Editing a Nanobody Against the Ribonuclease P Protein Component

The surface covered by this nanobody was a mostly helical patch, rich in lysine, arginine and histidine, on the ribonuclease P protein component of a Flavobacteriales bacterium. All structures and binding changes described here came from computation, and none was checked by experiment.

Target sequence: MSKHTFGKSHRLKSKKQIEWLFVEGNSFIEFPLRVVWLCTEATESSVQIAFSISKKSLPKAVHRNHVKRLLRDSYRRQNQALKSMVHEKGKQLQMMFIFLDKQLWKYHDLDNKISVTLKRLQEEL

Starting nanobody: QVQLQESGGGLVQAGGSLRLSCAVSGITSNLYLTYWYRQAPGKQRELVAIITRGGSADYADSAKGRFTISRDNTKNTVYLQMDNLKPEDTAVYYCNALDVDGDYWGQGTQVTVSS

Computed backbone of the complex, before any changes:
């Protein structure tokens, strides 16, 4: 049973949601990623994510967009187990993945870091 | 206007090879990053390969060891050499260029690998 992403919008978009995430959320580092996340009880389960790369890390917009695209593509391919767990537990999960390094990473290496990060998130839920 | 035109797709038997080309026409600025994506029927579009302006290449796992991305800056063309093709490589292949001024997509070229 392997489909790509199911469901509707998965983007964490609201300024208020993002602010609340940083006030109330939990955080860990799986370099090159800082992960900020908040899991709450919900009537309808959902998983929302945002990706952030600061100008201090990567000054060129092309490079920031490149990294964001790689992270998003990798997350989309690997998120099924996390989404299933959140659904089974009746929860709402909000996350932000923040890229910390000052150099581009190869897709395979970012892909591996996404895998480890998602496994760690499942253990923390 | 910037346009990306893919070519080189077609029908090939398993084990065979194809070379895709992505020709850029129109001028905006330097192309910093170029991608090949593919989309099989009923599946989401997936990344295949990446090349920087300087020629540094990167690959998704499905492409490593079989596909080679390269570029010829004198022709403003990026290539995807696909070797040892398998039926699961059947898809529409899209060229994509990411620049400071825009994100540009080609219309795609069909690759069909028969068993």
């Amino acid at each position: 049973m392997s489909k790509h992403t199911f469901g509707k919008s998965h983007r964490l978009k609201s300024k208020k949601q993002i602010e609340w995430l940083f006030v109330e959320g939990n955080s860990f580092i799986e370099f090159p990623l800082r992960v900020v996340w908040l899991c709450t009880e919900a009537t309808e389960s959902s998983v929302q994510i945002a990706f952030s790369i600061s100008k201090k890390s990567l000054p060129k917009a092309v490079h920031r967009n490149h990294v964001k695209r790689l992270l998003r593509d990798s997350y989309r391919r690997q998120n099924q187990a996390l989404k299933s767990m959140v659904h089974e537990k009746g929860k709402q999960l909000q996350m932000m993945f923040i890229f910390l390094d000052k150099q581009l990473w190869k897709y395979h290496d970012l892909d591996n870091k996404i895998s480890v990060t998602l496994k760690r998130l499942q253990e923390e839920l | 206007q910037v346009q990306l035109q893919e070519s080189g797709g077609g029908l090939v038997q398993a084990g065979g090879s194809l070379r895709l080309s992505c020709a850029v026409s129109g001028i905006t600025s330097n192309l910093y990053l170029t991608y090949w994506y593919r989309q099989a029927p009923g599946k989401q579009r997936e990344l295949v390969a990446i090349i920087t302006r300087g020629g540094s290449a990167d690959y998704a796992d499905s492409a490593k060891g079989r596909f080679t991305i390269s570029r010829d800056n004198t022709k403003n063309t990026v290539y995807l050499q696909m070797d040892n093709l398998k039926p699961e490589d059947t898809a529409v292949y899209y060229c994509n260029a990411l620049d400071v001024d825009g994100d540009y997509w080609g219309q795609g070229t069909q690759v069909t690998v028969s068993s």

Each step made one edit to the best design so far, called the reference, and was compared with it. Residues are numbered sequentially along each chain, not by an antibody scheme.

1. D58W put tryptophan in place of the binder's CDR2 Asp58, which lay against target Lys106 and Tyr107 and hydrogen-bonded to the Tyr107 backbone. The variant was expected to be a much weaker binder. It could not be placed reliably on the target, perhaps because the bulky ring did not fit where a short polar group had met the backbone.

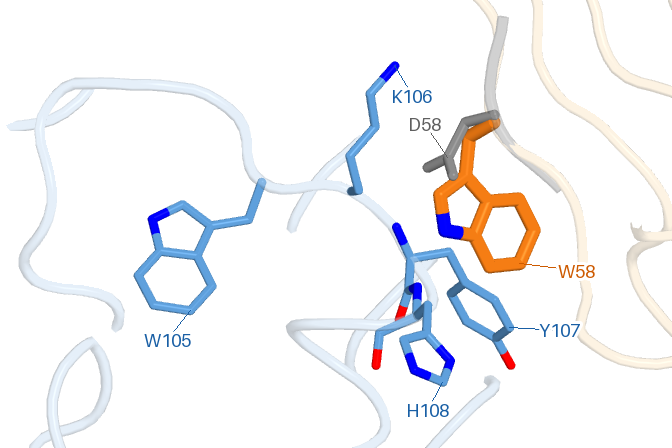
D58W overlaid on the reference pose, with the old side chain gray, the new one orange, and target Trp105, Lys106, Tyr107 and His108 blue. In every panel, a dashed line is a polar contact in that particular model; some don't hold up in repeat predictions, and the text doesn't count them.

2. V100W enlarged a CDR3 valine that rested on target Val62. The predicted effect was strongly negative. No dependable binding arrangement emerged, which suggested that there was little room for a large side chain here.

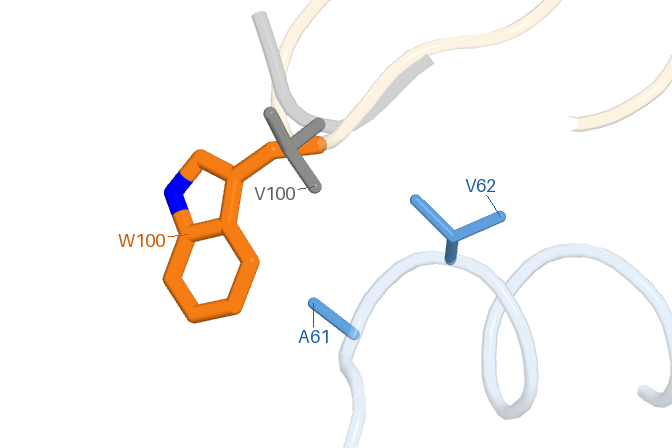
V100W overlaid on the reference pose, beside target Ala61 and Val62.

3. D101T changed the next CDR3 residue, an aspartate with no lasting target contact. The predicted effect was positive, and the variant became the reference. Threonine made no lasting contact either, so the contacts did not explain the gain.

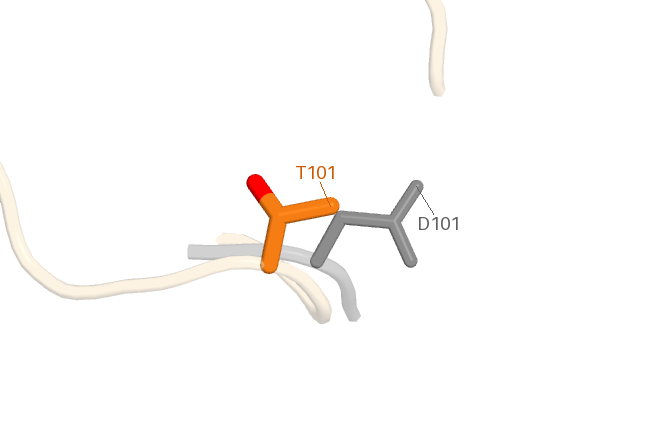
D101T, with no target residue near enough to be drawn.

4. V100D exchanged the binder valine lying on target Val62 for aspartate. This design was expected to be a stronger binder, and the edit was carried forward. Asp100 hydrogen-bonded to the Val62 backbone. Elsewhere, binder Leu98 picked up packing on Val62, while binder Tyr37 lost its hydrogen bond to target Asp73. Val62 sat near the start of a helix, where exposed backbone NH groups tend to welcome a carboxylate, a plausible reason for the gain.

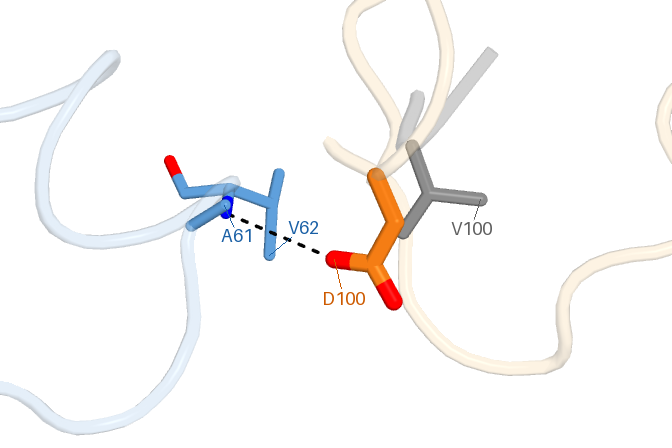
V100D beside target Ala61 and Val62.

5. Y35L replaced CDR1 Tyr35, which hydrogen-bonded to target His66 and leaned on both His66 and Arg69. The predicted effect was large and negative. The modelled complex became uncertain, probably because leucine offered neither a hydroxyl for the histidine nor a flat ring for the two target side chains.

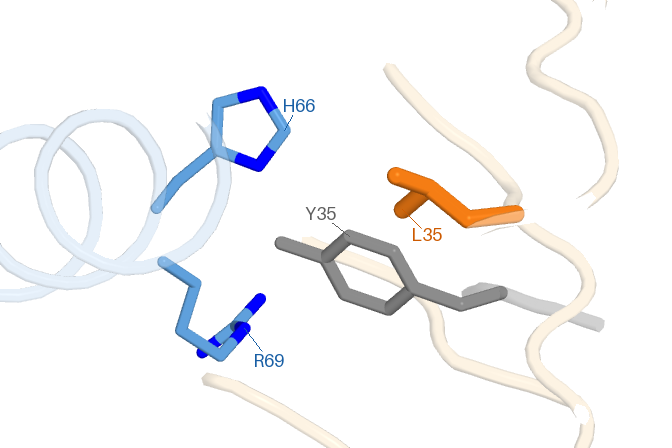
Y35L with target His66 and Arg69.

6. L98V shortened a CDR3 leucine nestled against target Val62, Asn65 and His66. A much weaker binder was expected. Valine only grazed target Val62 and Arg69, and binder Ile50 lost its contact with target Leu70. Although still hydrophobic, the side chain apparently lacked the reach to fill the space along the helix.

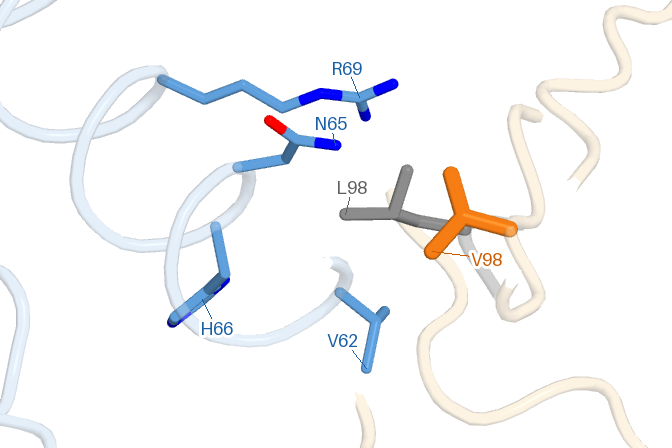
L98V with target Val62, Asn65, His66 and Arg69.

7. L31D placed aspartate at a CDR1 position where the reference's leucine touched target Lys60 and Val62. The variant was expected to be a stronger binder and took over as the reference. Asp31 formed a salt bridge with Lys60, and pairing with this loop lysine seemed to be worth more than the nonpolar contact given up.

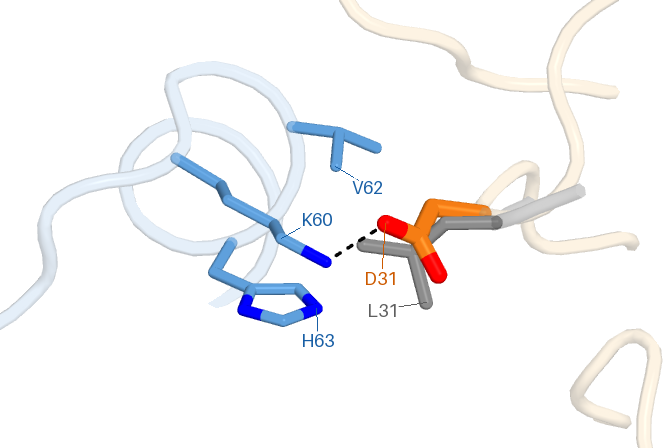
L31D near target Lys60, Val62 and His63.

8. Y35R substituted arginine for the binder tyrosine that bonded to target His66 and lay against His66 and Arg69. The predicted effect was strongly negative. No trustworthy model of the complex resulted. Besides removing the ring, the edit would have brought a positive charge close to Arg69, where repulsion was likely.

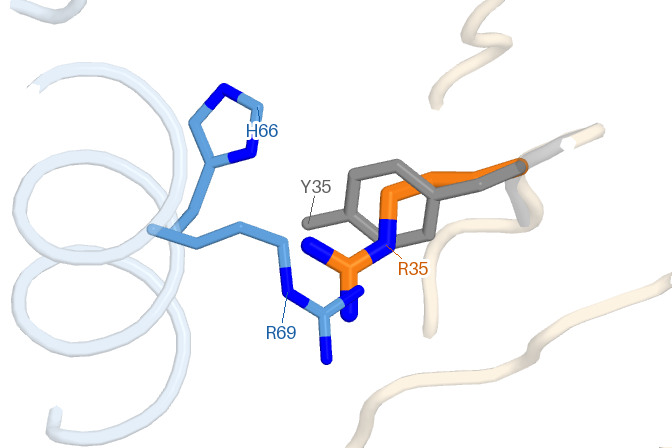
Y35R overlaid on the reference pose, with target His66 and Arg69.

9. D31A swapped the binder aspartate paired with target Lys60 for alanine. The predicted effect was negative, so Asp31 stayed. Alanine merely brushed target Lys60 and Val62. Since aspartate outperformed both leucine and alanine, the gain in step 7 probably came from the salt bridge and not simply from removing bulk.

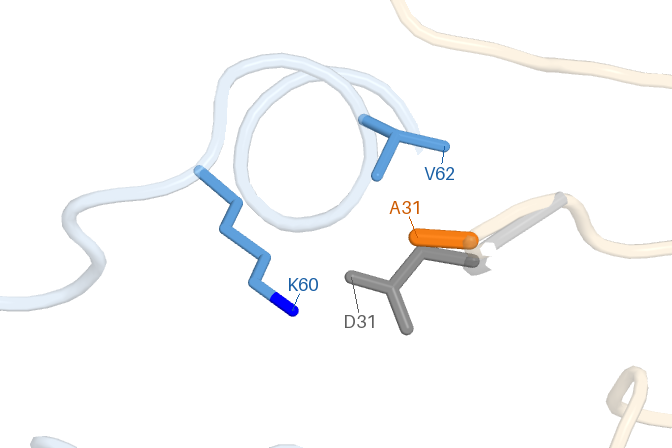
D31A near target Lys60 and Val62.

10. D58Y introduced tyrosine where the binder's aspartate contacted target Lys106 and Tyr107 and bonded to the latter's backbone. This variant was expected to be a far weaker binder. As with tryptophan, its position on the target was unresolved. Having an aromatic neighbor on the target apparently did not make this a site for another ring.

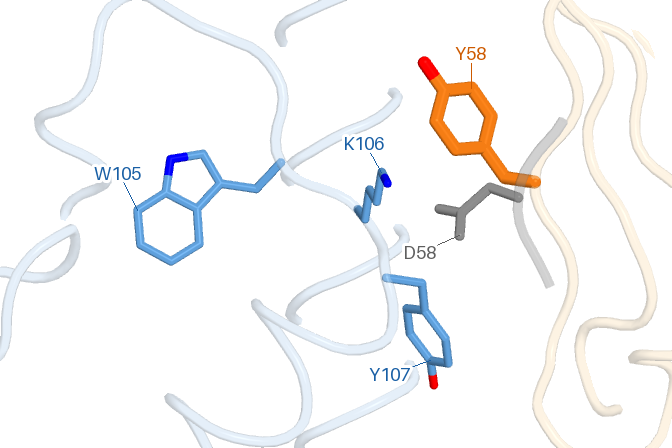
D58Y with target Trp105, Lys106 and Tyr107.

11. S56R altered CDR2 Ser56, which had hydrogen-bonded to target Lys106 at the start but only skimmed it in the current reference. The predicted effect was about neutral, and the reference was kept. Arginine found no steady partner and may have pointed into solvent, where its charge would matter little.

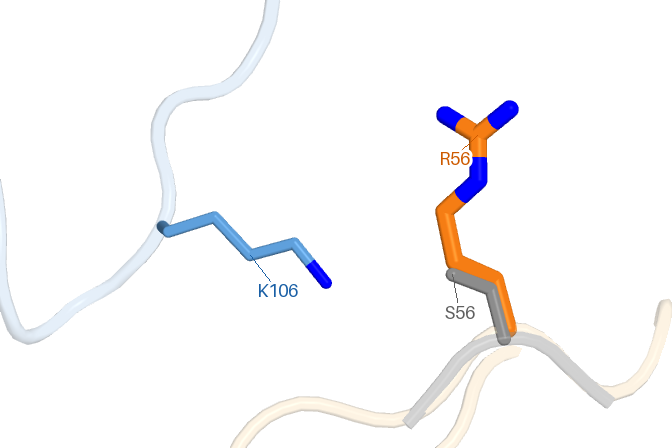
S56R near target Lys106.

12. Y35M tried methionine in place of the binder tyrosine that engaged target His66 and Arg69. A much weaker binder was expected. The variant had no well-defined placement, suggesting that a flexible hydrophobic chain could not stand in for a rigid ring bearing a hydroxyl.

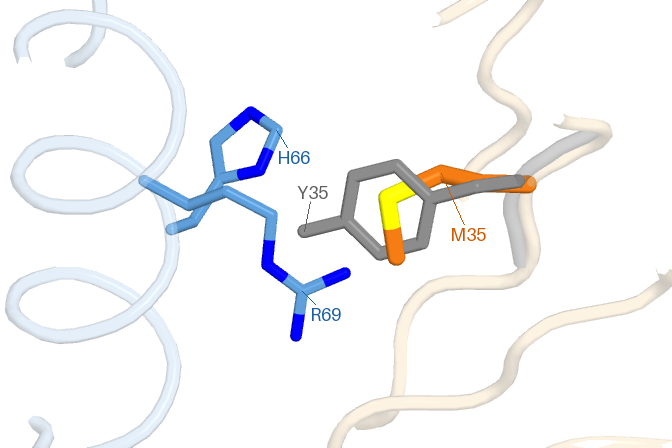
Y35M with target His66 and Arg69.

13. D100L converted binder Asp100, which rested on target Val62 and hydrogen-bonded to its backbone, to leucine. The predicted effect was strongly negative. Leucine kept no persistent contact with the target. It could not make the hydrogen bond and, like tryptophan, may have been too large to sit where valine once had.

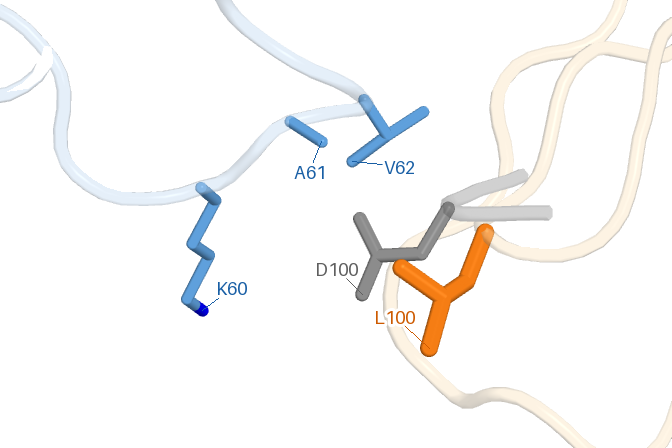
D100L with target Lys60, Ala61 and Val62.

14. D58E added one methylene to the binder aspartate that lay on target Lys106 and Tyr107 and bonded to the Tyr107 backbone. The design was expected to be a weaker binder. Glutamate kept the hydrogen bond and the Lys106 contact but no longer packed against Tyr107. Binder Ala57 also lost its backbone hydrogen bond to Lys106, and binder Ala60 its contact with Tyr107. The extra length probably nudged this stretch of the nanobody away.

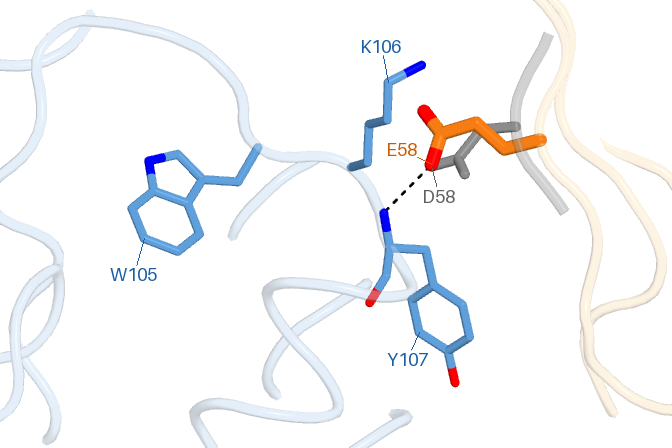
D58E with target Trp105, Lys106 and Tyr107.

15. D58A trimmed the same binder aspartate, seated against target Lys106 and Tyr107, to alanine. Here the predicted effect was large and negative. The complex could not be modelled with confidence. With small and bulky replacements both faring badly, and glutamate costing less, the carboxylate's bond to the target backbone appeared to be central.

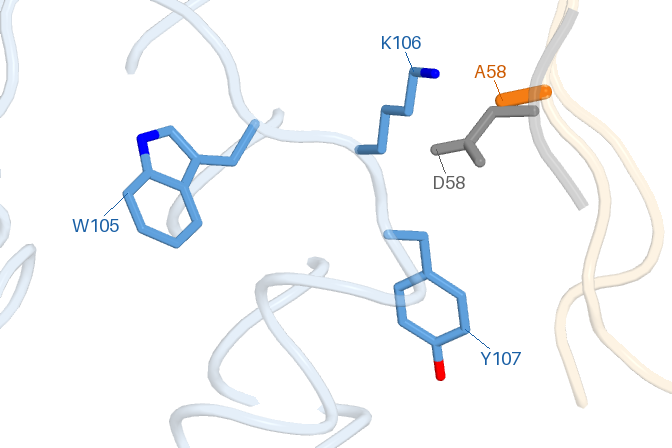
D58A with target Trp105, Lys106 and Tyr107.

16. Y35W set a larger aromatic residue where the binder's tyrosine met target His66 and Arg69. The variant was expected to be a much weaker binder. It too lacked a reliable bound arrangement. Aromatic character alone seemed insufficient, and the site probably depended on tyrosine's size and the position of its hydroxyl.

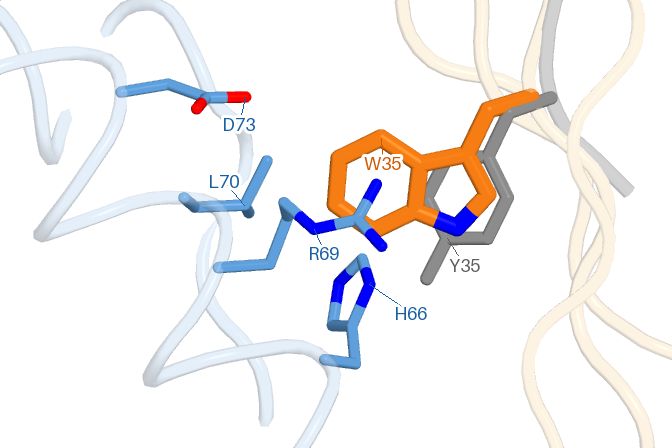
Y35W with target His66, Arg69, Leu70 and Asp73.

17. L33E replaced a CDR1 leucine lying against target His66 with glutamate. The predicted effect was strongly negative. No convincing complex was obtained. Even on a basic target, burying a charge in place of a nonpolar contact can be costly, and that may have happened here.

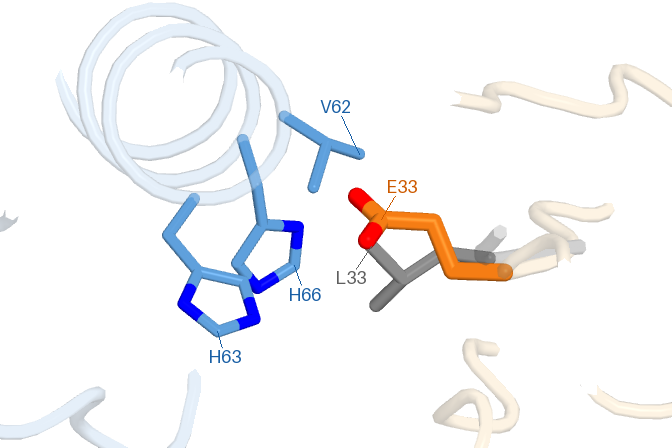
L33E overlaid on the reference pose, with target Val62, His63 and His66.

18. S56Y put tyrosine at the binder serine that lightly touched target Lys106. A weaker binder was expected, and the reference stood. Tyrosine made no stable contact, but neither had the tolerated arginine, so the contacts left this loss unexplained.

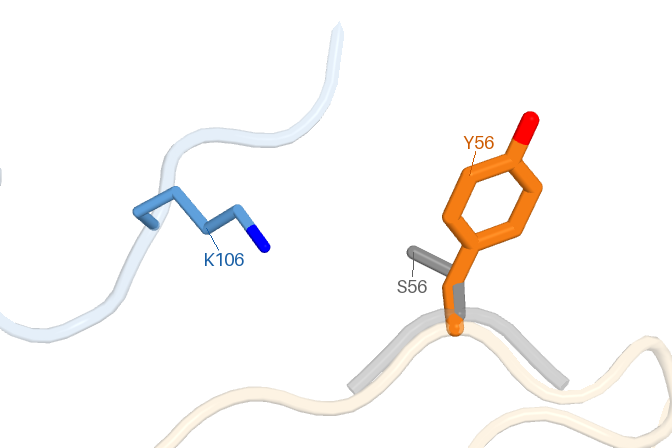
S56Y near target Lys106.

The best design was the reference established in step 7, carrying L31D, V100D and D101T. It was expected to be a much stronger binder than the starting nanobody. Its interface was modelled with confidence and included the hydrogen bond from binder Tyr37 to target Asp73 that had dropped out in step 4.

Final nanobody: QVQLQESGGGLVQAGGSLRLSCAVSGITSNDYLTYWYRQAPGKQRELVAIITRGGSADYADSAKGRFTISRDNTKNTVYLQMDNLKPEDTAVYYCNALDDTGDYWGQGTQVTVSS

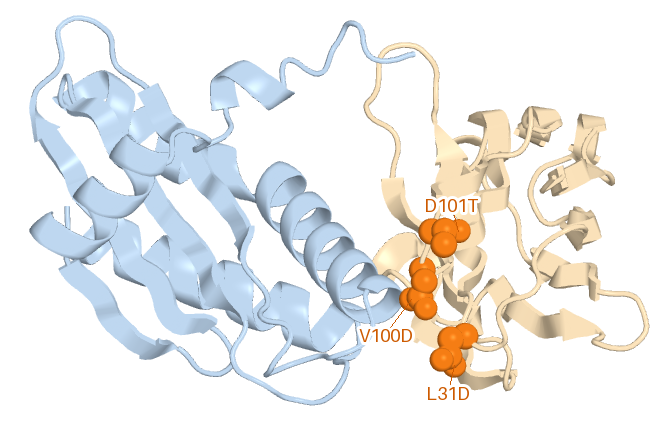
The whole final complex, with the target pale blue, the binder pale orange and the side chains that differ from the start as orange spheres.

For this target, the predictions favored a closely fitted core around target His66: tyrosine at binder position 35, supplying a ring and a hydrogen bond, flanked by leucines at 33 and 98. They also favored aspartate at binder position 58, reaching the backbone of target Tyr107. Every replacement tried at these four positions was predicted to weaken binding, including the conservative L98V and D58E. Other modelled contacts, such as the salt bridge from binder Asp103 to target Arg69, were not tested by edits.

Beside that core, the predictions favored short acidic side chains with a specific partner: binder Asp31 for target Lys60, and binder Asp100 for the backbone of target Val62. Threonine was preferred to aspartate at binder position 101 for no evident reason, and neither edit at 56 helped. The predictions argued against large hydrophobic residues at binder positions 58 and 100, against shortening Leu98, and against adding negative charge at a packing site such as Leu33.